# Design review: a minibinder for the sulfurtransferase TusA

A cysteine, next to a proline in a loop, marks this site on the sulfurtransferase TusA. Nearby helices contribute leucines, a tyrosine and several polar or charged side chains. Every structure and binding verdict here came from computation rather than experiment.

Target: MSETVLDVKGLSCPLPVLKANKALRSLPAGARLTVLATDPASVKDFQAYARETGHALVSFSEGAGLYRFTLRKRKDTVASEAG

Starting binder: SSSSERRSERRFKRALKKFKRVIPKYVKDEEKKERLENAEGKSPLMIMVTIEDIVEDLIEQNGGKHAEIIMKAFMEVMDDFMEYMKEKKKKKKN

Modelled complex:
């Protein structure tokens, strides 16, 4: 299981989520993506993004103007079981 | 103000409608057509996530053919989305 770090510091909504979504497209199911962001809107955005996509928001931390999100890509399940 | 937010929301919705009219001409499978039709039922953020996925898939599937037209439509939606989000932030003053 590999861990990828995505740096979206300085970017504003919707770019952190869009770049994270693009990064997740190329990762296998179950892989983790850590996102480094500075836009405060990212907290609500990544919560909504995880909820809507089924990716897990495994951890969230903040300090000194930095937000760190760790997402785990959902397994490739038929959409009828999502939700 | 609420009138400025409503104007930017209408522009975003109009750009999305244009995107939904232009893109089906280049869509080859029914799954993407269905995803595009369902995009309006999502939050604005998730609309943008959905269209980005469709655009990336279409450009790849078409071998880069029509990429300029597809990207232009996407960028128009992105521009209006960003304006709409900017206006929503101004409204949070209560």
């Amino acid at each position: 299981m590999s861990e990828t770090v995505l740096d979206v510091k300085g970017l504003s909504c919707p770019l952190p989520v869009l770049k994270a979504n693009k990064a997740l497209r190329s990762l296998p199911a179950g892989a983790r993506l850590t996102v480094l962001a500075t836009d405060p809107a990212s907290v609500k955005d990544f919560q909504a993004y995880a909820r809507e996509t089924g990716h897990a928001l495994v951890s969230f931390s903040e300090g000194a103007g930095l937000y760190r999100f760790t997402l785990r890509k959902r397994k490739d399940t038929v959409a009828s079981e999502a939700g | 103000s609420s009138s400025s937010e409503r104007r930017s929301e209408r522009r975003f919705k109009r750009a999305l409608k244009k995107f939904k009219r232009v893109i089906p001409k280049y869509v080859k499978d029914e799954e993407k057509k269905e995803r595009l039709e369902n995009a309006e039922g999502k939050s604005p953020l998730m609309i943008m996530v959905t269209i980005e996925d469709i655009v990336e898939d279409l450009i790849e599937q078409n071998g880069g053919k029509h990429a300029e037209i597809i990207m232009k439509a996407f960028m128009e939606v992105m521009d209006d989305f960003m304006e709409y989000m900017k206006e929503k932030k101004k409204k949070k003053k209560n």

The 94-residue binder met the site with its third and fourth helices. Each step was compared with the parent sequence, the best design up to that point. Residues belong to the binder unless marked as the target's.

## Leu45 to Phe, Met48 to Glu

This variant was predicted to bind far worse than the parent sequence, and had no reliable pose. In helix 3, Leu45 had rested against target Pro14, Val17 and Asp45, while Met48 grazed target Leu18. Extra bulk or a charge may have disturbed this largely nonpolar patch.

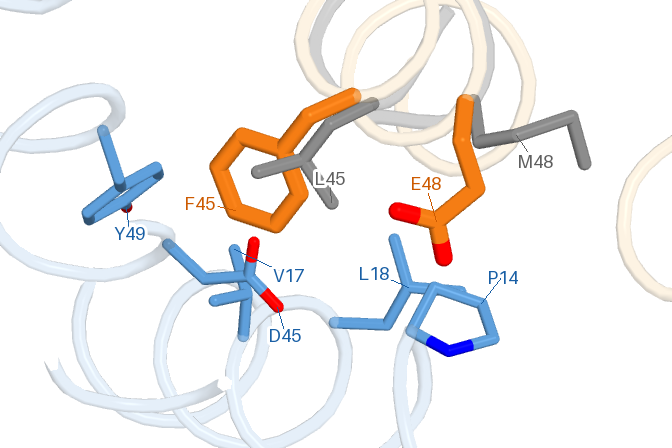
Leu45 to Phe and Met48 to Glu, overlaid on the earlier pose near target Pro14, Val17 and Leu18, with old side chains gray, new ones orange and target residues blue. These views use one predicted model apiece and draw its polar contacts as dashes; the description keeps to bonds found in a majority of the models.

## Glu52 to Gln, Lys89 to Arg

Introducing this pair improved predicted binding, and both were carried forward. Gln52 kept the packing against target Leu18 and added hydrogen bonds to that residue's backbone and to target Asn21. An amide can donate hydrogen bonds, which a carboxylate cannot. In helix 4, Arg89 turned a faint contact with target Asp39 into a salt bridge. Either could explain the gain.

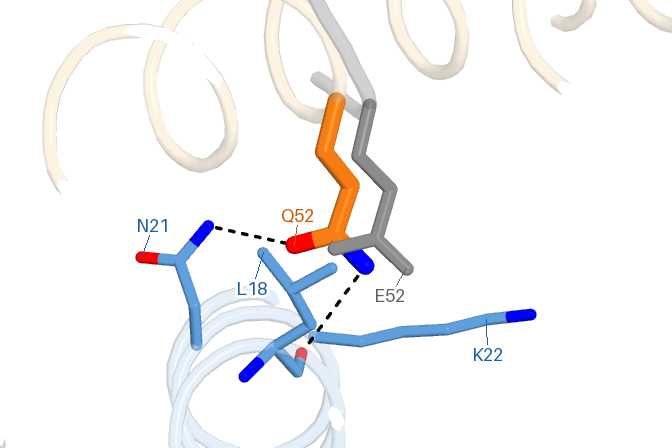
Glu52 to Gln, with target Leu18, Asn21 and Lys22.

## Met46 to Asn, Asp53 to Trp, Asp57 to Glu, Arg89 to Ile

Under these substitutions, predicted affinity fell sharply. Trp53 reached widely across the target, but salt bridges vanished from positions 53 and 57 to target Arg25, and from 89 to target Asp39. Asn46 also lost target Tyr49. The added surface apparently did not compensate.

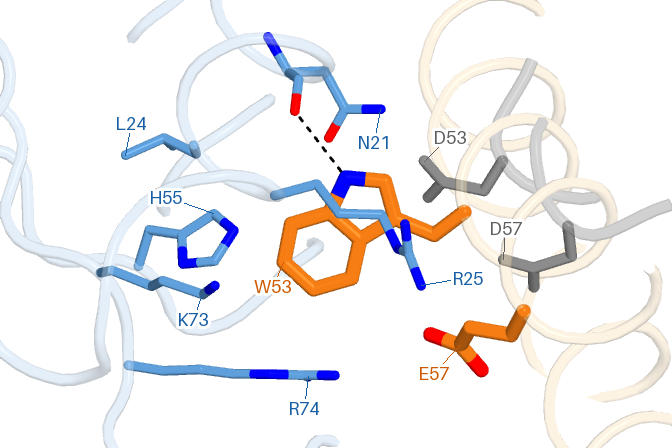
Asp53 to Trp and Asp57 to Glu, with target Asn21, Leu24 and Arg25.

## Val49 to Phe, Asp57 to Thr, Glu60 to Leu, Arg89 to Asn

The variant was a much poorer predicted binder, with no dependable pose. It removed acids that had paired with target Arg25, along with the partner of target Asp39. The larger Phe49 may also have been crowded where valine had met target Tyr49.

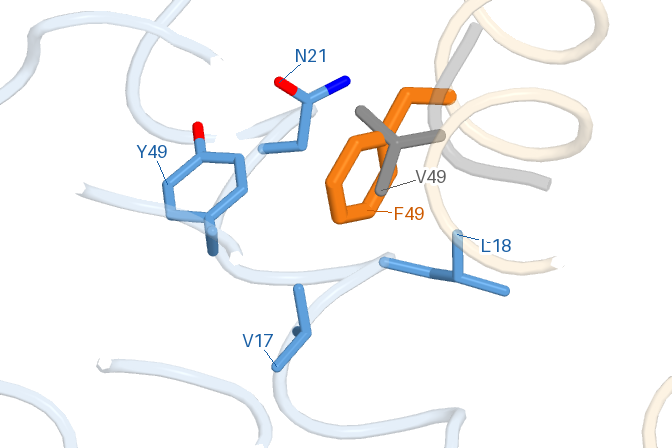
Val49 to Phe, with target Val17, Leu18, Asn21 and Tyr49.

## Gln52 to Trp, Glu60 to Val, Phe81 to His, Arg89 to Ile

These substitutions brought a steep decline in modelled binding. Trp52 still lay against target Leu18 but lacked glutamine's hydrogen bonds. Val60 and Ile89 gave up their salt bridges, and His81 kept target Pro14 but not Cys13. The lost polar contacts were a plausible cause.

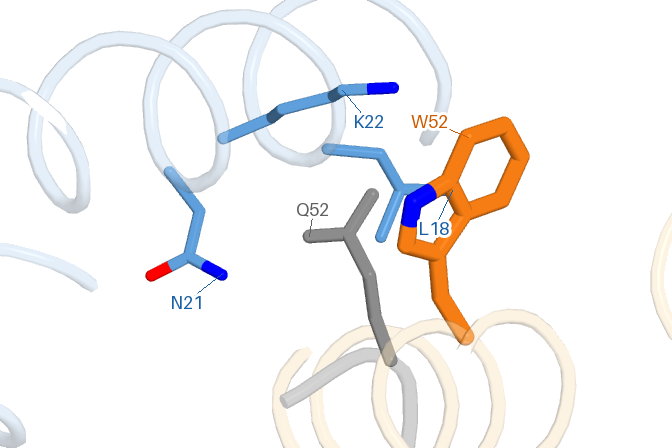
Gln52 to Trp, with target Leu18, Asn21 and Lys22.

## Asp53 to Glu, Met78 to Asp

With this pair, computed affinity dropped greatly and no credible pose emerged. Met78, in helix 4, had covered target Pro14 and Leu18, a costly place to bury a charge. Lengthening Asp53 may also have upset its bonds to target Asn21 and Arg25.

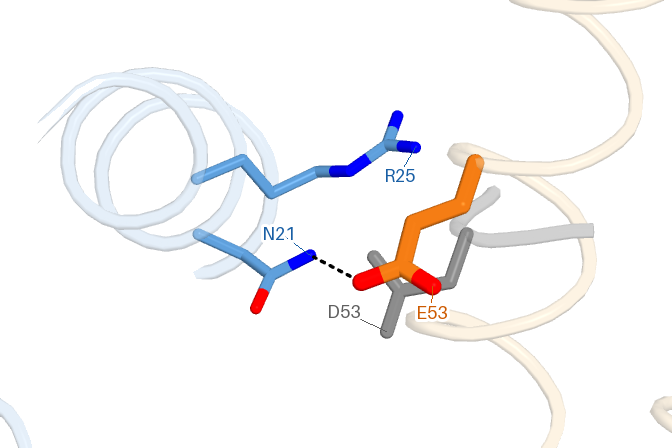
Asp53 to Glu, with target Asn21 and Arg25.

## Gln52 to Glu, Asp53 to Glu, Glu60 to Met, Met78 to Tyr

This variant was expected to bind far less well than the parent sequence. Glu52 lost the amide's hydrogen bonds, and positions 53 and 60 lost their salt bridges to target Arg25. Glu56 switched its pairing from target Lys22 to Arg25. Tyr78 lay on target Leu15 and Leu18 but left Pro14.

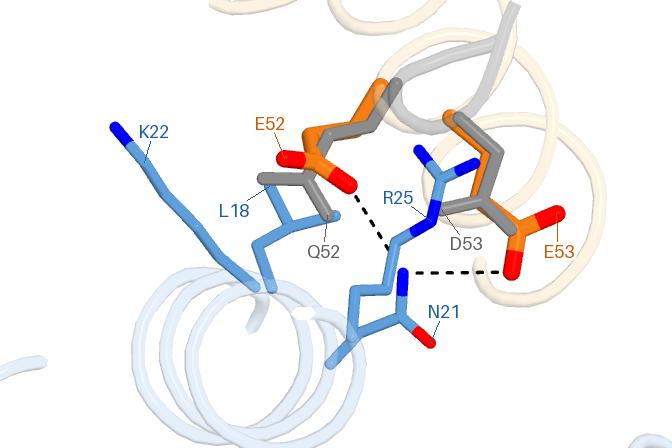
Asp53 to Glu and Gln52 to Glu, with target Leu18, Asn21, Lys22 and Arg25.

## Phe81 to Lys, Arg89 to Tyr

Introducing these caused a large decline in predicted binding. Lys81 kept target Pro14 but lost Cys13, Tyr89 could not replace the salt bridge to target Asp39, and Met82 slipped off target Pro14. The loosened hold of helix 4 probably mattered.

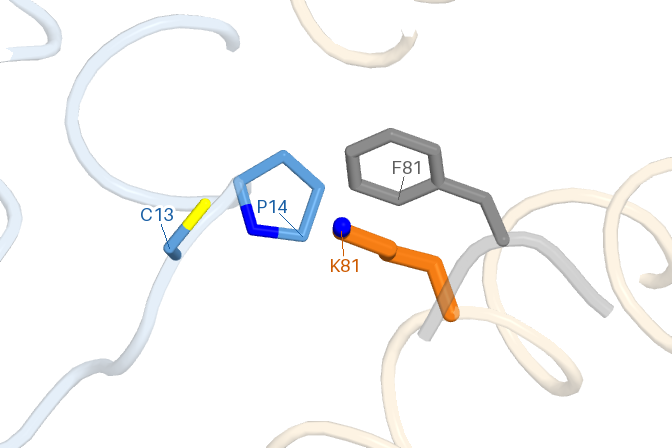
Phe81 to Lys, with target Cys13 and Pro14.

## Glu34 to Arg, Met78 to Leu

Under this pair, predicted affinity rose, and the variant became the parent sequence. Leu78 stayed on target Pro14 and exchanged target Leu18 for Leu15, which Met82 now reached too. Position 34, in helix 2, made no steady target contact either way, so leucine's nonpolar fit was the likelier, though unisolated, explanation.

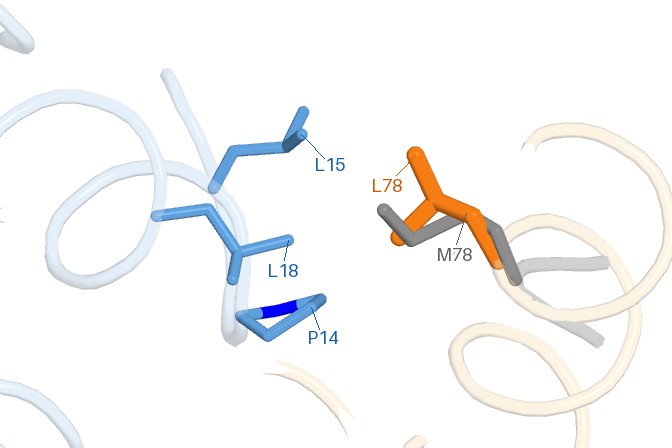
Met78 to Leu, with target Pro14, Leu15 and Leu18.

## Leu78 to Ile, Phe81 to Met

The variant was a weaker predicted binder than the parent sequence. Ile78 met target Leu18 instead of Pro14 and Leu15, and Met81 lost target Cys13. Isoleucine branches closer to the backbone than leucine, which may have suited this surface less well.

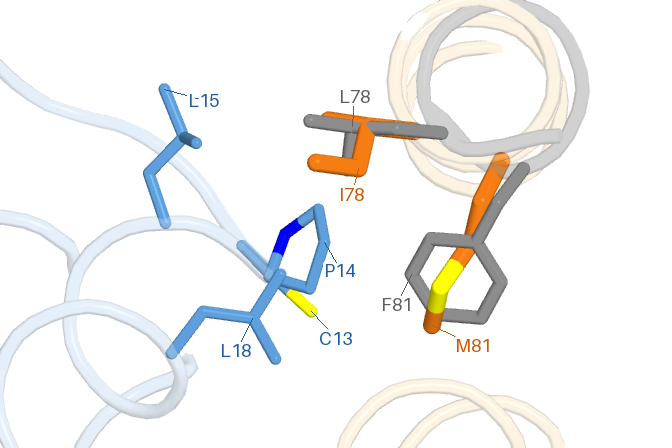
Leu78 to Ile and Phe81 to Met, with target Cys13, Pro14, Leu15 and Leu18.

## Leu45 to Tyr, Met46 to Val, Met48 to Val, Asp53 to Gln

These substitutions produced a severe decline in computed binding, leaving the pose uncertain. Again an aromatic ring replaced Leu45, while valine shortened the side chain that had reached target Tyr49 and Glu52 from position 46. No single cause could be separated.

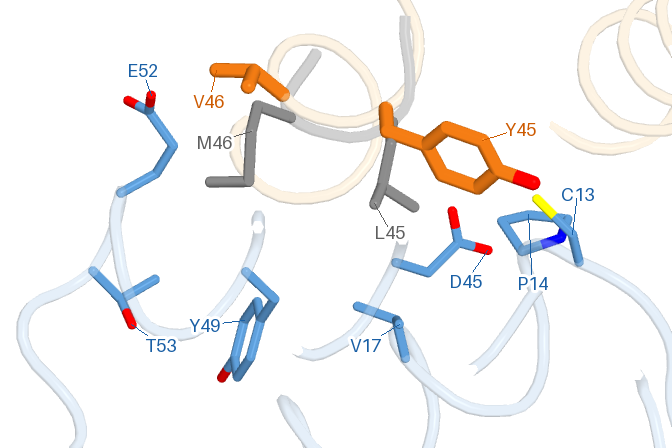
Leu45 to Tyr and Met46 to Val, overlaid on the earlier pose near target Pro14, Val17, Asp45 and Tyr49.

## Ser2 to Leu, Glu56 to Asp, Phe81 to His, Lys91 to Ala

Predicted affinity held roughly steady under this set, and the parent sequence stayed. Asp56 preserved the salt bridge to target Lys22, suggesting that either acid could serve. His81 lost target Cys13 and Asp53 lost its bridge to target Arg25, at no evident net cost. Positions 2 and 91 had no lasting target contact.

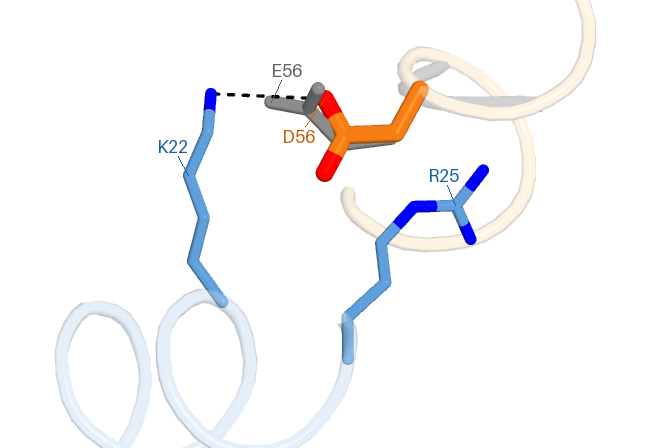
Glu56 to Asp, with target Lys22 and Arg25.

## Val49 to Phe, Gln52 to Glu, Phe74 to Trp, Arg89 to Asp

This variant was modelled as a far worse binder and could not be placed reliably. It enlarged positions 49 and 74 near target Leu18, removed the donor at 52, and put an acid near target Asp45. Crowding, lost hydrogen bonds and repulsion were all possible causes.

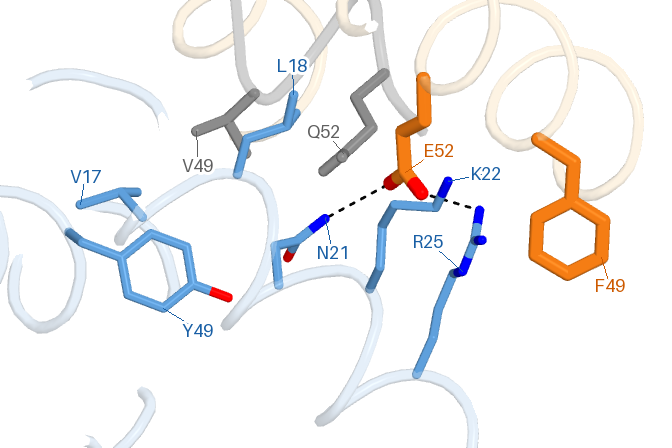
Gln52 to Glu and Val49 to Phe, with target Leu18, Asn21 and Tyr49.

## Lys42 to Leu, Asp53 to Asn, Phe81 to His, Met82 to Gln

Introducing this set improved predicted binding, and all four were carried forward. Asn53 kept the hydrogen bond to target Asn21 without bridging to Arg25. His81 and Gln82 held target Pro14 but released Cys13 and Leu15, respectively. Leu42, in a loop, made no steady contact. These reduced contacts did not explain the gain.

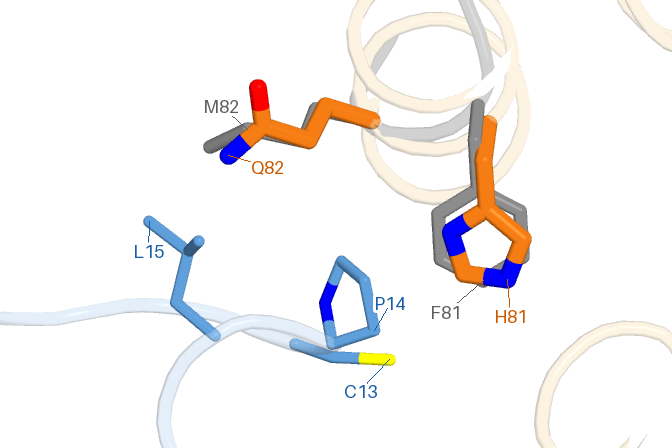
Met82 to Gln and Phe81 to His, with target Cys13, Pro14 and Leu15.

## Glu56 to Ala, Lys91 to Leu

Under this pair, expected affinity went down. Ala56 lost the salt bridge to target Lys22 and only brushed target Arg25, while position 91 remained out of contact. The missing acid was the probable cause, although Glu31 also came near the like-charged target Glu81.

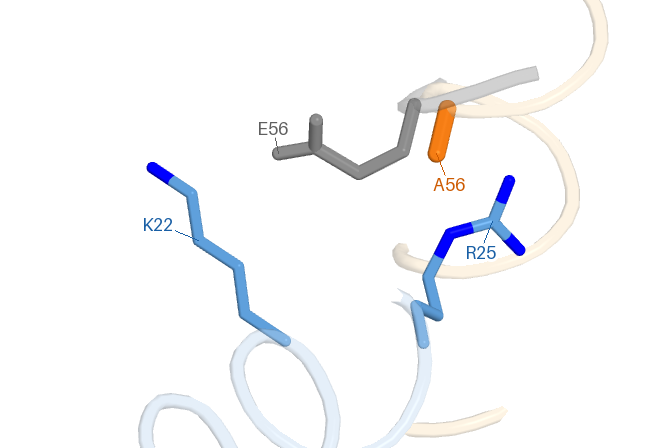
Glu56 to Ala, with target Lys22 and Arg25.

## Val49 to Ala, Glu60 to Met

The variant was predicted to bind much more weakly than the parent sequence. Ala49 no longer reached target Tyr49, and Met60 lost the salt bridge to target Arg25. Together with the phenylalanine variants, this suggested a narrow size preference at 49, though that position was never changed alone.

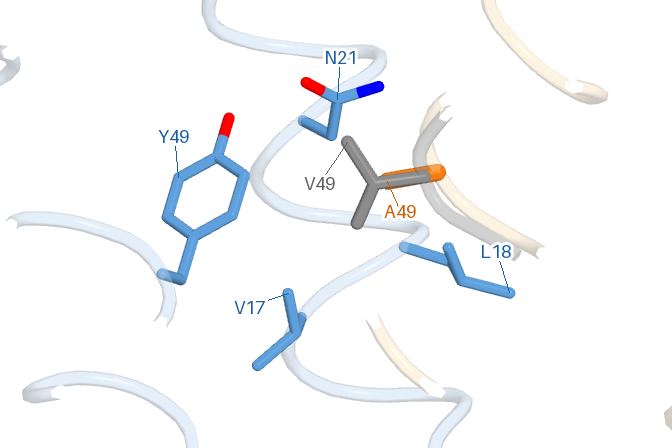
Val49 to Ala, with target Leu18, Asn21 and Tyr49.

## Arg35 to Met, His81 to Ser

This pair brought no clear shift in modelled binding and was not kept. Ser81 scarcely reached target Pro14, but Leu45 and Met85 gained contact with it, perhaps compensating. Position 35, in helix 2, stayed off the target.

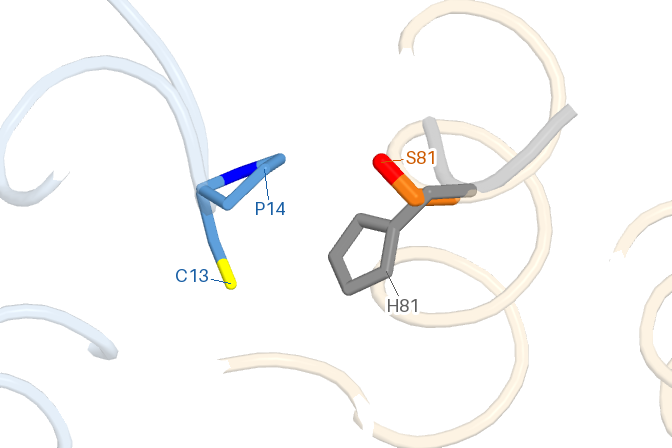
His81 to Ser, with target Cys13 and Pro14.

## Arg35 to Trp, Glu56 to Arg

With these substitutions, predicted affinity decreased. Arg56 still lay against target Lys22 and Arg25, but like charges replaced a salt bridge. Since Trp35 made no steady contact, repulsion was the likely reason.

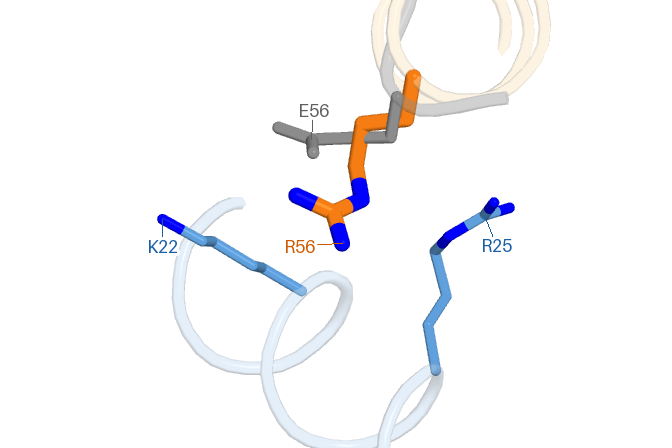
Glu56 to Arg, with target Lys22 and Arg25.

## Asn53 to Leu, Glu60 to Asp

This variant was a poorer predicted binder than the parent sequence. Leu53 leaned on target Arg25 but could not hydrogen-bond to target Asn21. Asp60 lost the salt bridge to target Arg25, presumably because it was too short.

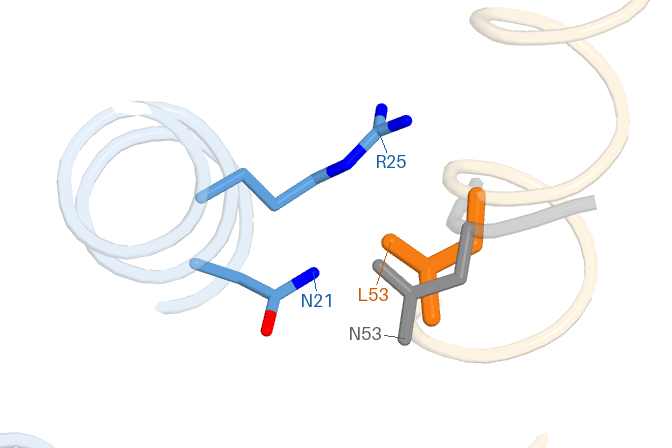
Asn53 to Leu, with target Asn21 and Arg25.

## The resulting design

The best design carried Glu34 to Arg, Lys42 to Leu, Glu52 to Gln, Asp53 to Asn, Met78 to Leu, Phe81 to His, Met82 to Gln and Lys89 to Arg. It was predicted to bind far better than the start, with a confidently modelled interface.

Final binder: SSSSERRSERRFKRALKKFKRVIPKYVKDEEKKRRLENAEGLSPLMIMVTIQNIVEDLIEQNGGKHAEIIMKAFMEVLDDHQEYMKEKRKKKKN

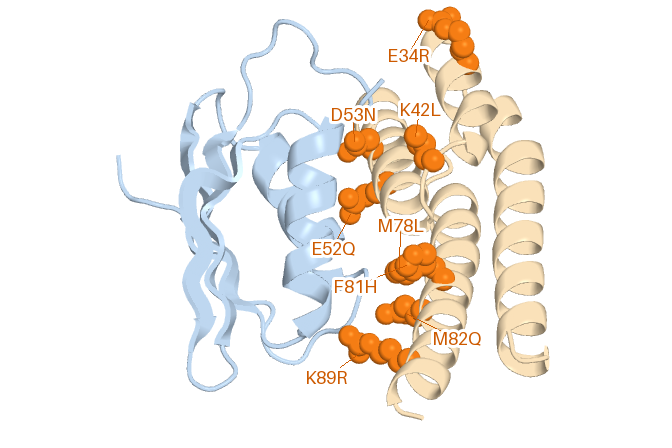
The final complex, with the target pale blue, the binder pale orange and side chains that differ from the start as orange spheres.

## What TusA wants from a binder

Every step combined substitutions, so these preferences remain inferences. In helix 3, the predictions favored aliphatic packing: Leu45 against target Val17, and Met46 and Val49 against target Tyr49. They favored amides at 52 and 53 for target Asn21, with Gln52 also bonding to the backbone of target Leu18. Target Lys22 and Arg25 were best met by acids at 56, 57 and 60, with either length tolerated at 56 and glutamate preferred at 60.

In helix 4, the predictions favored Leu78 over target Pro14 and Leu15, and Arg89 near target Asp39. Position 81 was more forgiving, accepting histidine or serine. They argued against aromatic rings at 45, 49, 52 and 53, a charge at 78, a base at 56, and trading the salt bridges at 56, 60 and 89 for nonpolar side chains.